Designing a minibinder for a Proteus mirabilis glycosyltransferase family 9 protein

Target sequence: MPNALINKHIIGLQLQSFPAKAYRDWPIEHFLQLAKQIMTHDEQAYFLLLGGKESQQVAIELAKKIGTEHCLALAGQVSMRENAAIMAHLSLYIGVDTGPTHLAGALGIPMVAMYHSYHPGCYLAPLQHSCCHIIQHPIALADASREDSMSDISVANVWHAVSDILNGIKVKQ

Starting minibinder, 74 residues: MLSLEERIDELAEEVRELASPRLARRLDSSVKVYKKQIRRFEDSSVDSEEVWWDFDEAEDEFFEVVHEILKESR

The predicted pose of the binder on its target:
Amino acid sequence: MPNALINKHIIGLQLQSFPAKAYRDWPIEHFLQLAKQIMTHDEQAYFLLLGGKESQQVAIELAKKIGTEHCLALAGQVSMRENAAIMAHLSLYIGVDTGPTHLAGALGIPMVAMYHSYHPGCYLAPLQHSCCHIIQHPIALADASREDSMSDISVANVWHAVSDILNGIKVKQ
Amino acid sequence: MLSLEERIDELAEEVRELASPRLARRLDSSVKVYKKQIRRFEDSSVDSEEVWWDFDEAEDEFFEVVHEILKESR
Repeated sequence: MPNALINKHIIGLQLQSFPAKAYRDWPIEHFLQLAKQIMTHDEQAYFLLLGGKESQQVAIELAKKIGTEHCLALAGQVSMRENAAIMAHLSLYIGVDTGPTHLAGALGIPMVAMYHSYHPGCYLAPLQHSCCHIIQHPIALADASREDSMSDISVANVWHAVSDILNGIKVKQ
Repeated sequence: MLSLEERIDELAEEVRELASPRLARRLDSSVKVYKKQIRRFEDSSVDSEEVWWDFDEAEDEFFEVVHEILKESR
């Protein structure tokens, strides 16, 4: 970890899943609004923007909007093994239904994971992880459609889960 | 708590009784592939984005079959 990050709360944002099935992804504008809200409440917040090569341009654009002094676009810049090493240093992981989210769970990282109606978190999330906040799209599996939008998971709902984790970090010091 | 593989087996078992013979065979195949990709993903010796893509694709196929079974059973 760079020395500049030693006193920071390092927050990983897993931006996208599988490009052909992007309906599982949370809107980039929602990630931006969440990052802004986190920065308002945590001066030590620093964001790592994660993903594969398919997310590289999106991550660069998001980093500019957040402010490059507060985040680093790593999507498409690191190997799977390097990504795992980086993830082990996260204070908080925020992600969607994708392979890296399972890795965060296996590493025991405090996390918020968001699941589309078509792919329920009760089957997919790392349930053995005590600090994993699951945010489920409100439509039930039996009524689900690929056309259901992840935008239905509001920034406020994700923020409530994030704030619980961040407050726990502060209390534990 | 159940592992990911165990929870996938549980869901598959729940919906299998509703499936036509064709969809039951497709379901069984999708579970087999998904478990292979879960194990491959957990193997830290593999250092490729292709592993992430194959893992996500196997999940997608599994849930597609589940949804097709649920749709046909109505």

The site on this glycosyltransferase includes a basic region (Lys21, Arg24, Arg146), a largely nonpolar patch (Phe18, Met80, Gly99, Pro100) near Arg81, and a ring-rich stretch from Tyr118 to Leu124. The binder meets it mainly with its third helix, helped by the first. All structures and binding outcomes here are computed, not measured. Each trial makes one or more swaps in the parent sequence, the best binder up to that point.

Trial 1. Problem: Does F41H, in the binder's second helix, improve predicted binding? Solution: No, it is a regression. Phe41 rests on target Gly99, whereas histidine lies against target His102. A more polar ring may be a poorer cover for the exposed surface at a glycine.

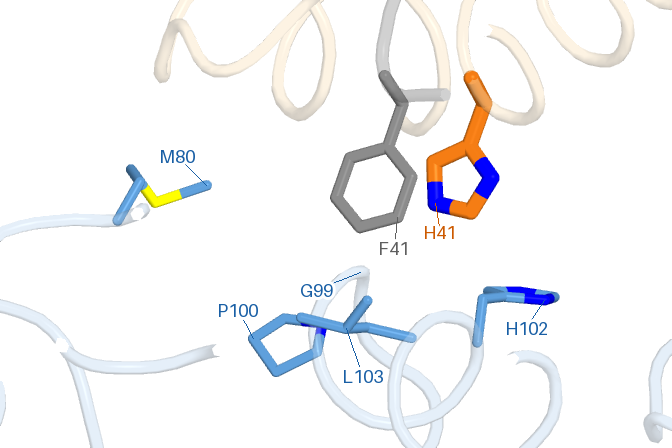
F41H near target Gly99 and His102, with the old side chain gray, the new one orange and target residues blue. In every panel, a dashed line is a polar contact in that particular model; the text follows the consensus of the predictions, so the two can differ.

Trial 2. Problem: I need a binder at least as good as the parent sequence. Does E64D, in the third helix, clear that bar? Solution: Yes, it roughly matches it in the prediction. Either acid hydrogen-bonds to target Tyr118 and forms a salt bridge with Arg146, so the shorter reach appears sufficient. With no gain, Glu64 stays.

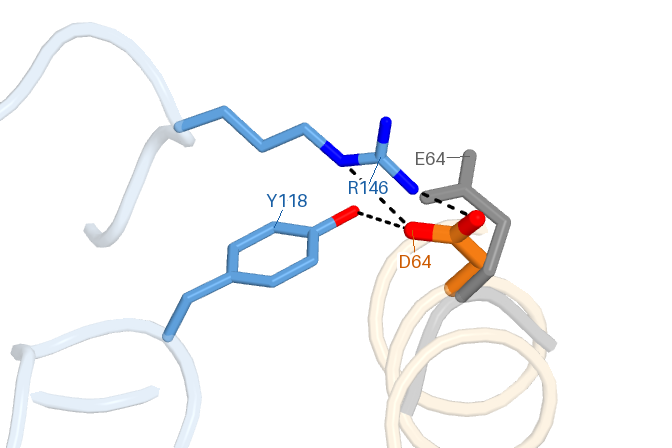
E64D beside target Tyr118 and Arg146.

Trial 3. Problem: What is the expected effect of D47E, in the loop before the third helix? Solution: It is expected to enhance binding, and is carried forward. Asp47 packs against target Met80 and Arg81, hydrogen-bonds to their backbone and pairs with Arg81's charge. Glutamate keeps only the salt bridge, while binder Val46 gains contact with Arg81 and Asp56 pairs with target Lys21. Other contacts fade, so the cause is uncertain, but a longer acid may let the loop sit more comfortably.

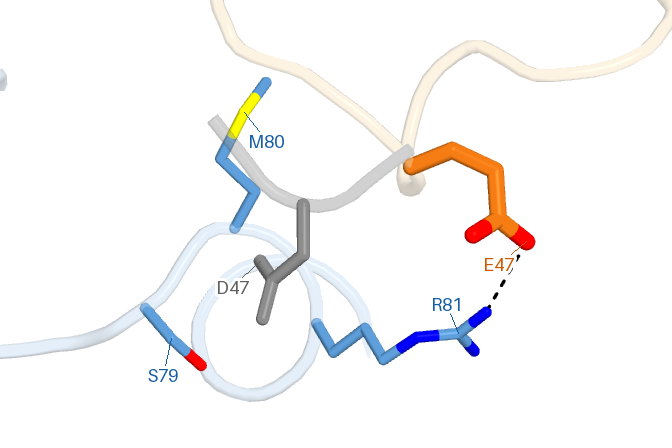
D47E beside target Ser79, Met80 and Arg81.

Trial 4. Problem: Is S3D, just before the first helix, a predicted improvement? Solution: No, it is a large regression. Ser3 only grazes target Gln128. Aspartate packs against it, but binder Met1 leaves Leu127 and Gln128, and Val46 leaves Arg81. The new contact may come at the price of displacing the binder's N-terminus.

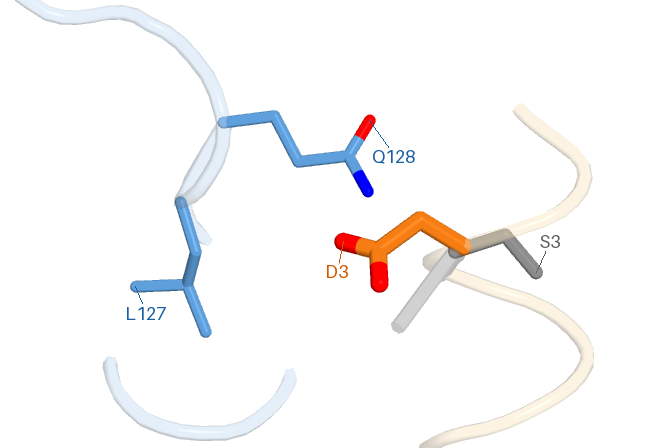
S3D near target Leu127 and Gln128.

Trial 5. Problem: Does S3P, at the same position, at least equal the parent sequence? Solution: No, it is predicted to fall far short. Proline makes no lasting target contact, and binder Val46 and Glu59 lose their links to Arg81 and His119. Since both replacements fare badly, serine may help shape the start of the helix, though its faint target contact explains little.

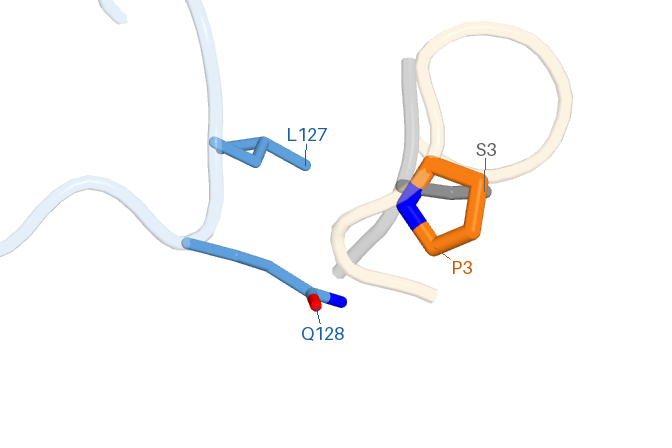
S3P near target Leu127 and Gln128.

Trial 6. Problem: How should D56N and E64K together, both in the third helix, affect binding? Solution: They are expected to diminish it greatly. In the parent sequence, Asp56 touches target Phe18 and pairs with Lys21 and Arg24, while Glu64 engages Tyr118 and Arg146. The variant cannot be placed reliably on the target. Neutralizing one acid and reversing another plausibly spoils the match to this basic surface, but their shares cannot be separated.

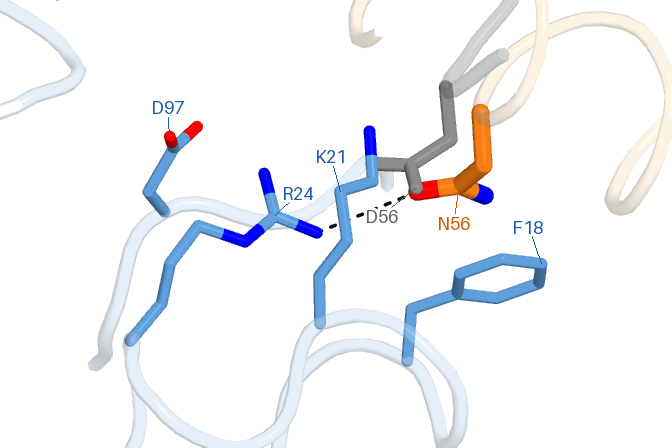
D56N with target Phe18, Lys21, Arg24 and Asp97.

Trial 7. Problem: Does D60S, midway along the third helix, improve modelled binding? Solution: No, it is a major step back. Serine still touches target Lys21 but loses aspartate's salt bridge to Arg146. Binder Glu59 also parts from Arg24 and His119, and new contacts with Leu141 do not compensate. The charge at position 60 seems to support the surrounding polar network.

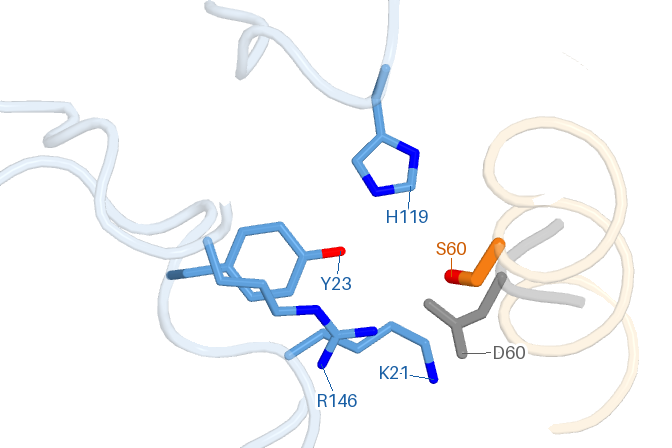
D60S among target Lys21, Tyr23, His119 and Arg146.

Trial 8. Problem: Can L11F, in the first helix, match or beat the parent sequence? Solution: No, the prediction puts it far below. Both side chains lie against target Tyr123 and Leu141, but with phenylalanine the binder's Glu59 loses His119 and its Asp60 loses Arg146. The bulkier ring may nudge the third helix out of position.

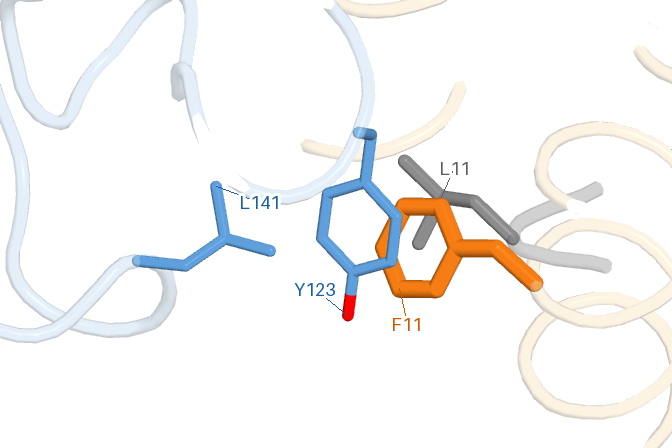
L11F against target Tyr123 and Leu141.

Trial 9. Problem: What should I expect from R7W in the first helix combined with F55Q in the third? Solution: Expect much weaker binding. Tryptophan keeps Arg7's packing on target Tyr123 and Leu127 but loses its hydrogen bonds to the backbone of Cys122, Tyr123 and Ala125. Glutamine gives up Phe55's contact with target His102, and binder Leu4 and Phe41 lose their packing too. Either swap could be responsible.

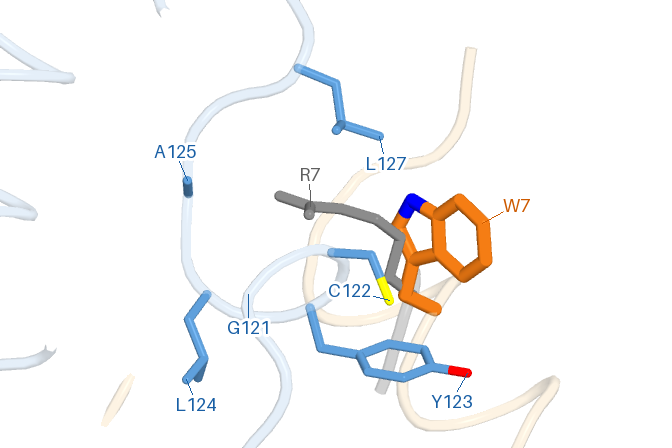
R7W beside the target stretch from Gly121 to Ala125, and Leu127.

Trial 10. Problem: Do E49V and D60E, both in the third helix, improve predicted binding? Solution: No, they are a regression. Valine only brushes target Met80, where Glu49 packs. Glu60 keeps aspartate's contacts with Lys21 and Arg146 and adds hydrogen bonds to Tyr23 and His119. Extra bonds evidently do not guarantee a better design, though neither swap can be blamed individually.

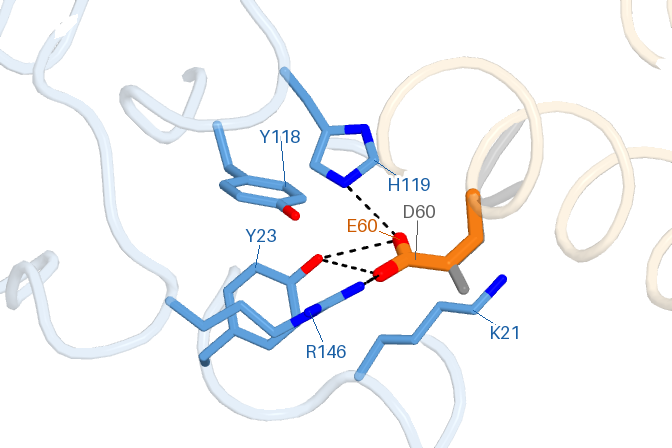
D60E among target Lys21, Tyr23, Tyr118, His119 and Arg146.

Trial 11. Problem: Does a variant with the loop swaps S3D and E47D hold level with the parent sequence? Solution: No, its computed binding is far poorer. Asp47 retains the salt bridge to target Arg81. Asp3 again presses on Gln128, and binder Met1 again loses Leu127 and Gln128. S3D alone is enough for a large drop in trial 4, and reverting position 47 does not rescue it.

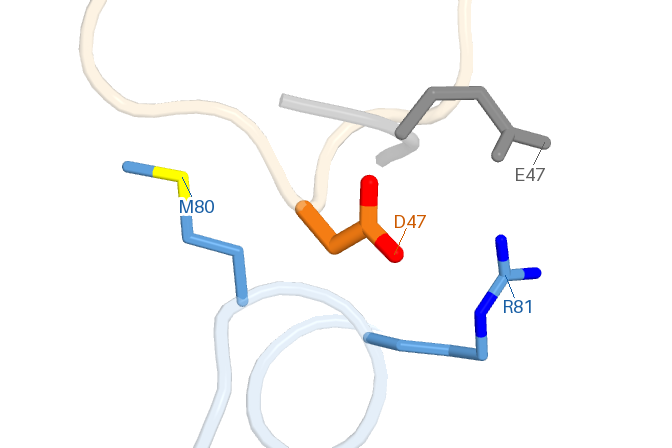
E47D beside target Met80 and Arg81.

Trial 12. Problem: What is the likely effect of W52Q and L70F, toward opposite ends of the third helix? Solution: They are expected to weaken binding sharply. Trp52 covers target Met80, Gly99, Pro100 and Leu103, a patch glutamine hardly reaches. Phe70 keeps leucine's contact with Leu141 and adds Ala142, while binder Asp56 loses its salt bridges. Losing the broad indole ring is a plausible cause, but neither swap is tested alone.

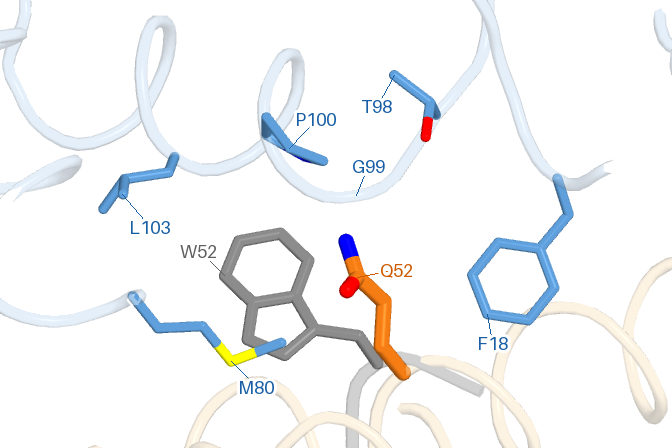
W52Q near target Phe18, Met80, Gly99, Pro100 and Leu103.

Trial 13. Problem: Does L4M, early in the first helix, improve binding? Solution: No, predicted binding is neither better nor worse. Methionine keeps leucine's contact with target Leu124 and also reaches His102, while binder Val46 and Glu59 lose Arg81 and His119. Either nonpolar chain seems adequate here, and Leu4 stays.

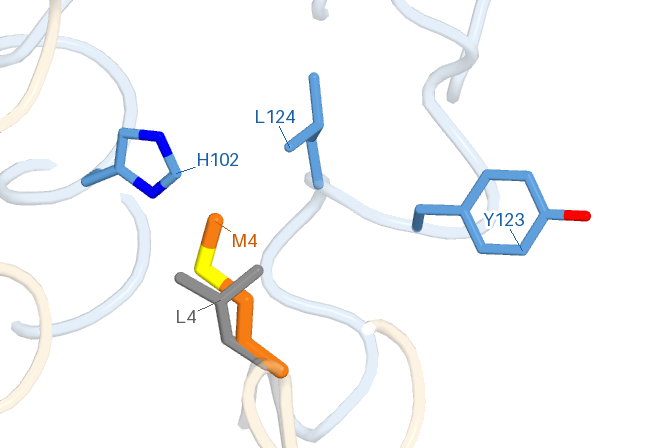
L4M near target His102, Tyr123 and Leu124.

Trial 14. Problem: Is F63L, in the third helix, at least as good as the parent sequence? Solution: Yes, it is predicted to surpass it, and is carried forward. Leucine keeps phenylalanine's contacts with target His119 and Leu124 but drops Pro120, and binder Arg7 gains a hydrogen bond to Gln128. A slimmer side chain may seat better here than a rigid ring.

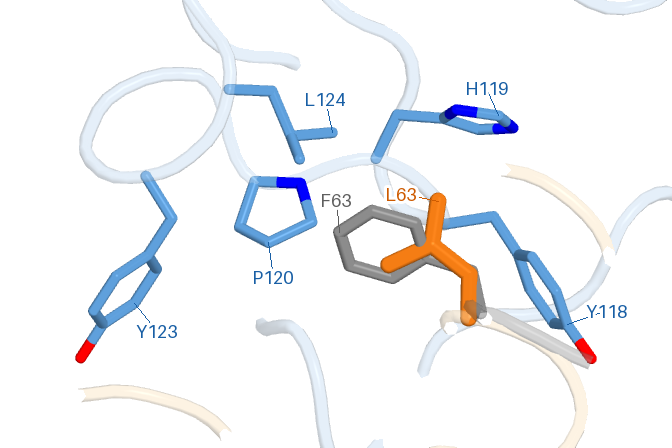
F63L beside target His119, Pro120 and Leu124.

Trial 15. Problem: What do the neighboring swaps L63M and E64D do to binding? Solution: They are expected to enhance it, and both are carried forward. Methionine adds target Tyr118 and Pro120 to leucine's contacts, while Asp64 keeps glutamate's bonds to Tyr118 and Arg146. Binder Glu10 and Trp52 gain packing on Tyr123 and Phe18, although Asp56 loses its salt bridges. E64D is neutral in trial 2, which points to the flexible methionine, but that comparison uses an earlier parent sequence.

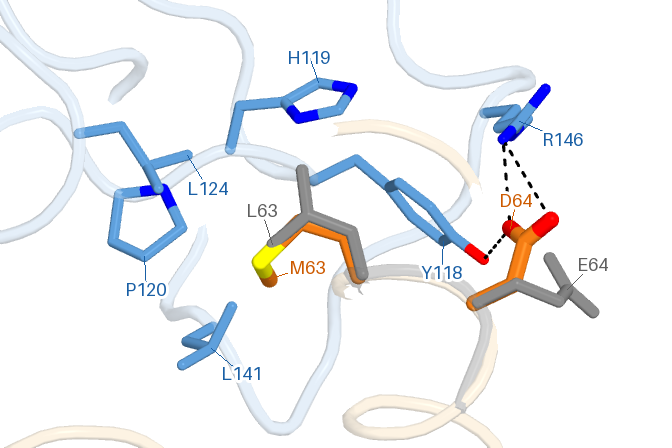
L63M and E64D with target Tyr118, His119, Pro120, Leu124 and Arg146.

Trial 16. Problem: Is D56S, in the third helix, a predicted improvement? Solution: No, binding comes out about the same. Serine still touches target Phe18 and Lys21 and hydrogen-bonds to Arg24, but drops aspartate's bonds to Thr98 and Gly99. In this parent sequence, position 56 apparently does not need a charge. Asp56 is retained.

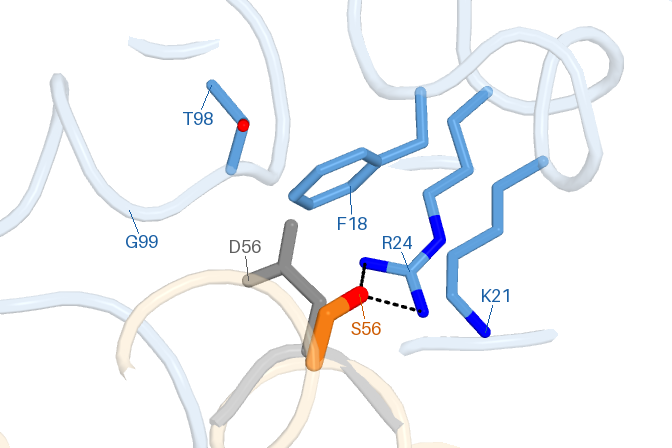
D56S among target Phe18, Lys21, Arg24, Thr98 and Gly99.

Trial 17. Problem: Does V46T, in the loop before the third helix, keep pace with the parent sequence? Solution: Yes, it is predicted to roughly match it. Threonine, similar in shape to valine, keeps the contact with target Leu103 and loses the one with Arg81, which therefore looks dispensable. Val46 stays.

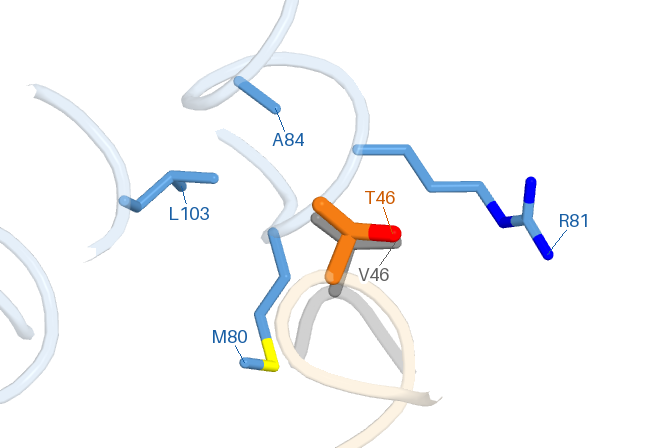
V46T near target Arg81 and Leu103.

The best design is the one from trial 15, which carries D47E, F63M and E64D relative to the start. It is predicted to bind far better than the starting binder, with a confidently modelled interface.

Final sequence: MLSLEERIDELAEEVRELASPRLARRLDSSVKVYKKQIRRFEDSSVESEEVWWDFDEAEDEFMDVVHEILKESR

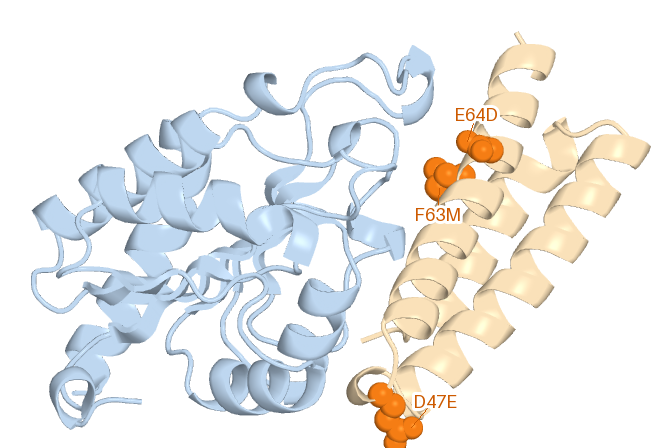
The final complex, with the target pale blue, the binder pale orange and side chains that differ from the start as orange spheres.

What does this target want from a binder? The predictions favor acids facing its basic residues: aspartate at binder position 60 for Lys21, Arg24 and Arg146, either acid at 64 for Tyr118 and Arg146, and glutamate at 47 for Arg81. Glu59 also pairs with Arg24, but is never varied.

They also favor nonpolar side chains of the appropriate size: phenylalanine at 41 over target Gly99, leucine at 11 against Tyr123, and leucine or methionine at 63 against His119 and Leu124, with methionine in the best design. Binder Trp52 on the Met80 patch, Phe55 on His102 and Arg7 along the backbone around Tyr123 look worth keeping, though each is changed only in a double swap.

Binder positions 4, 46 and 56 tolerate methionine, threonine and serine respectively. The predictions argue against replacing Ser3 with aspartate or proline, putting histidine at 41 or phenylalanine at 11, removing the charge at 60, or neutralizing 56 while making 64 positive.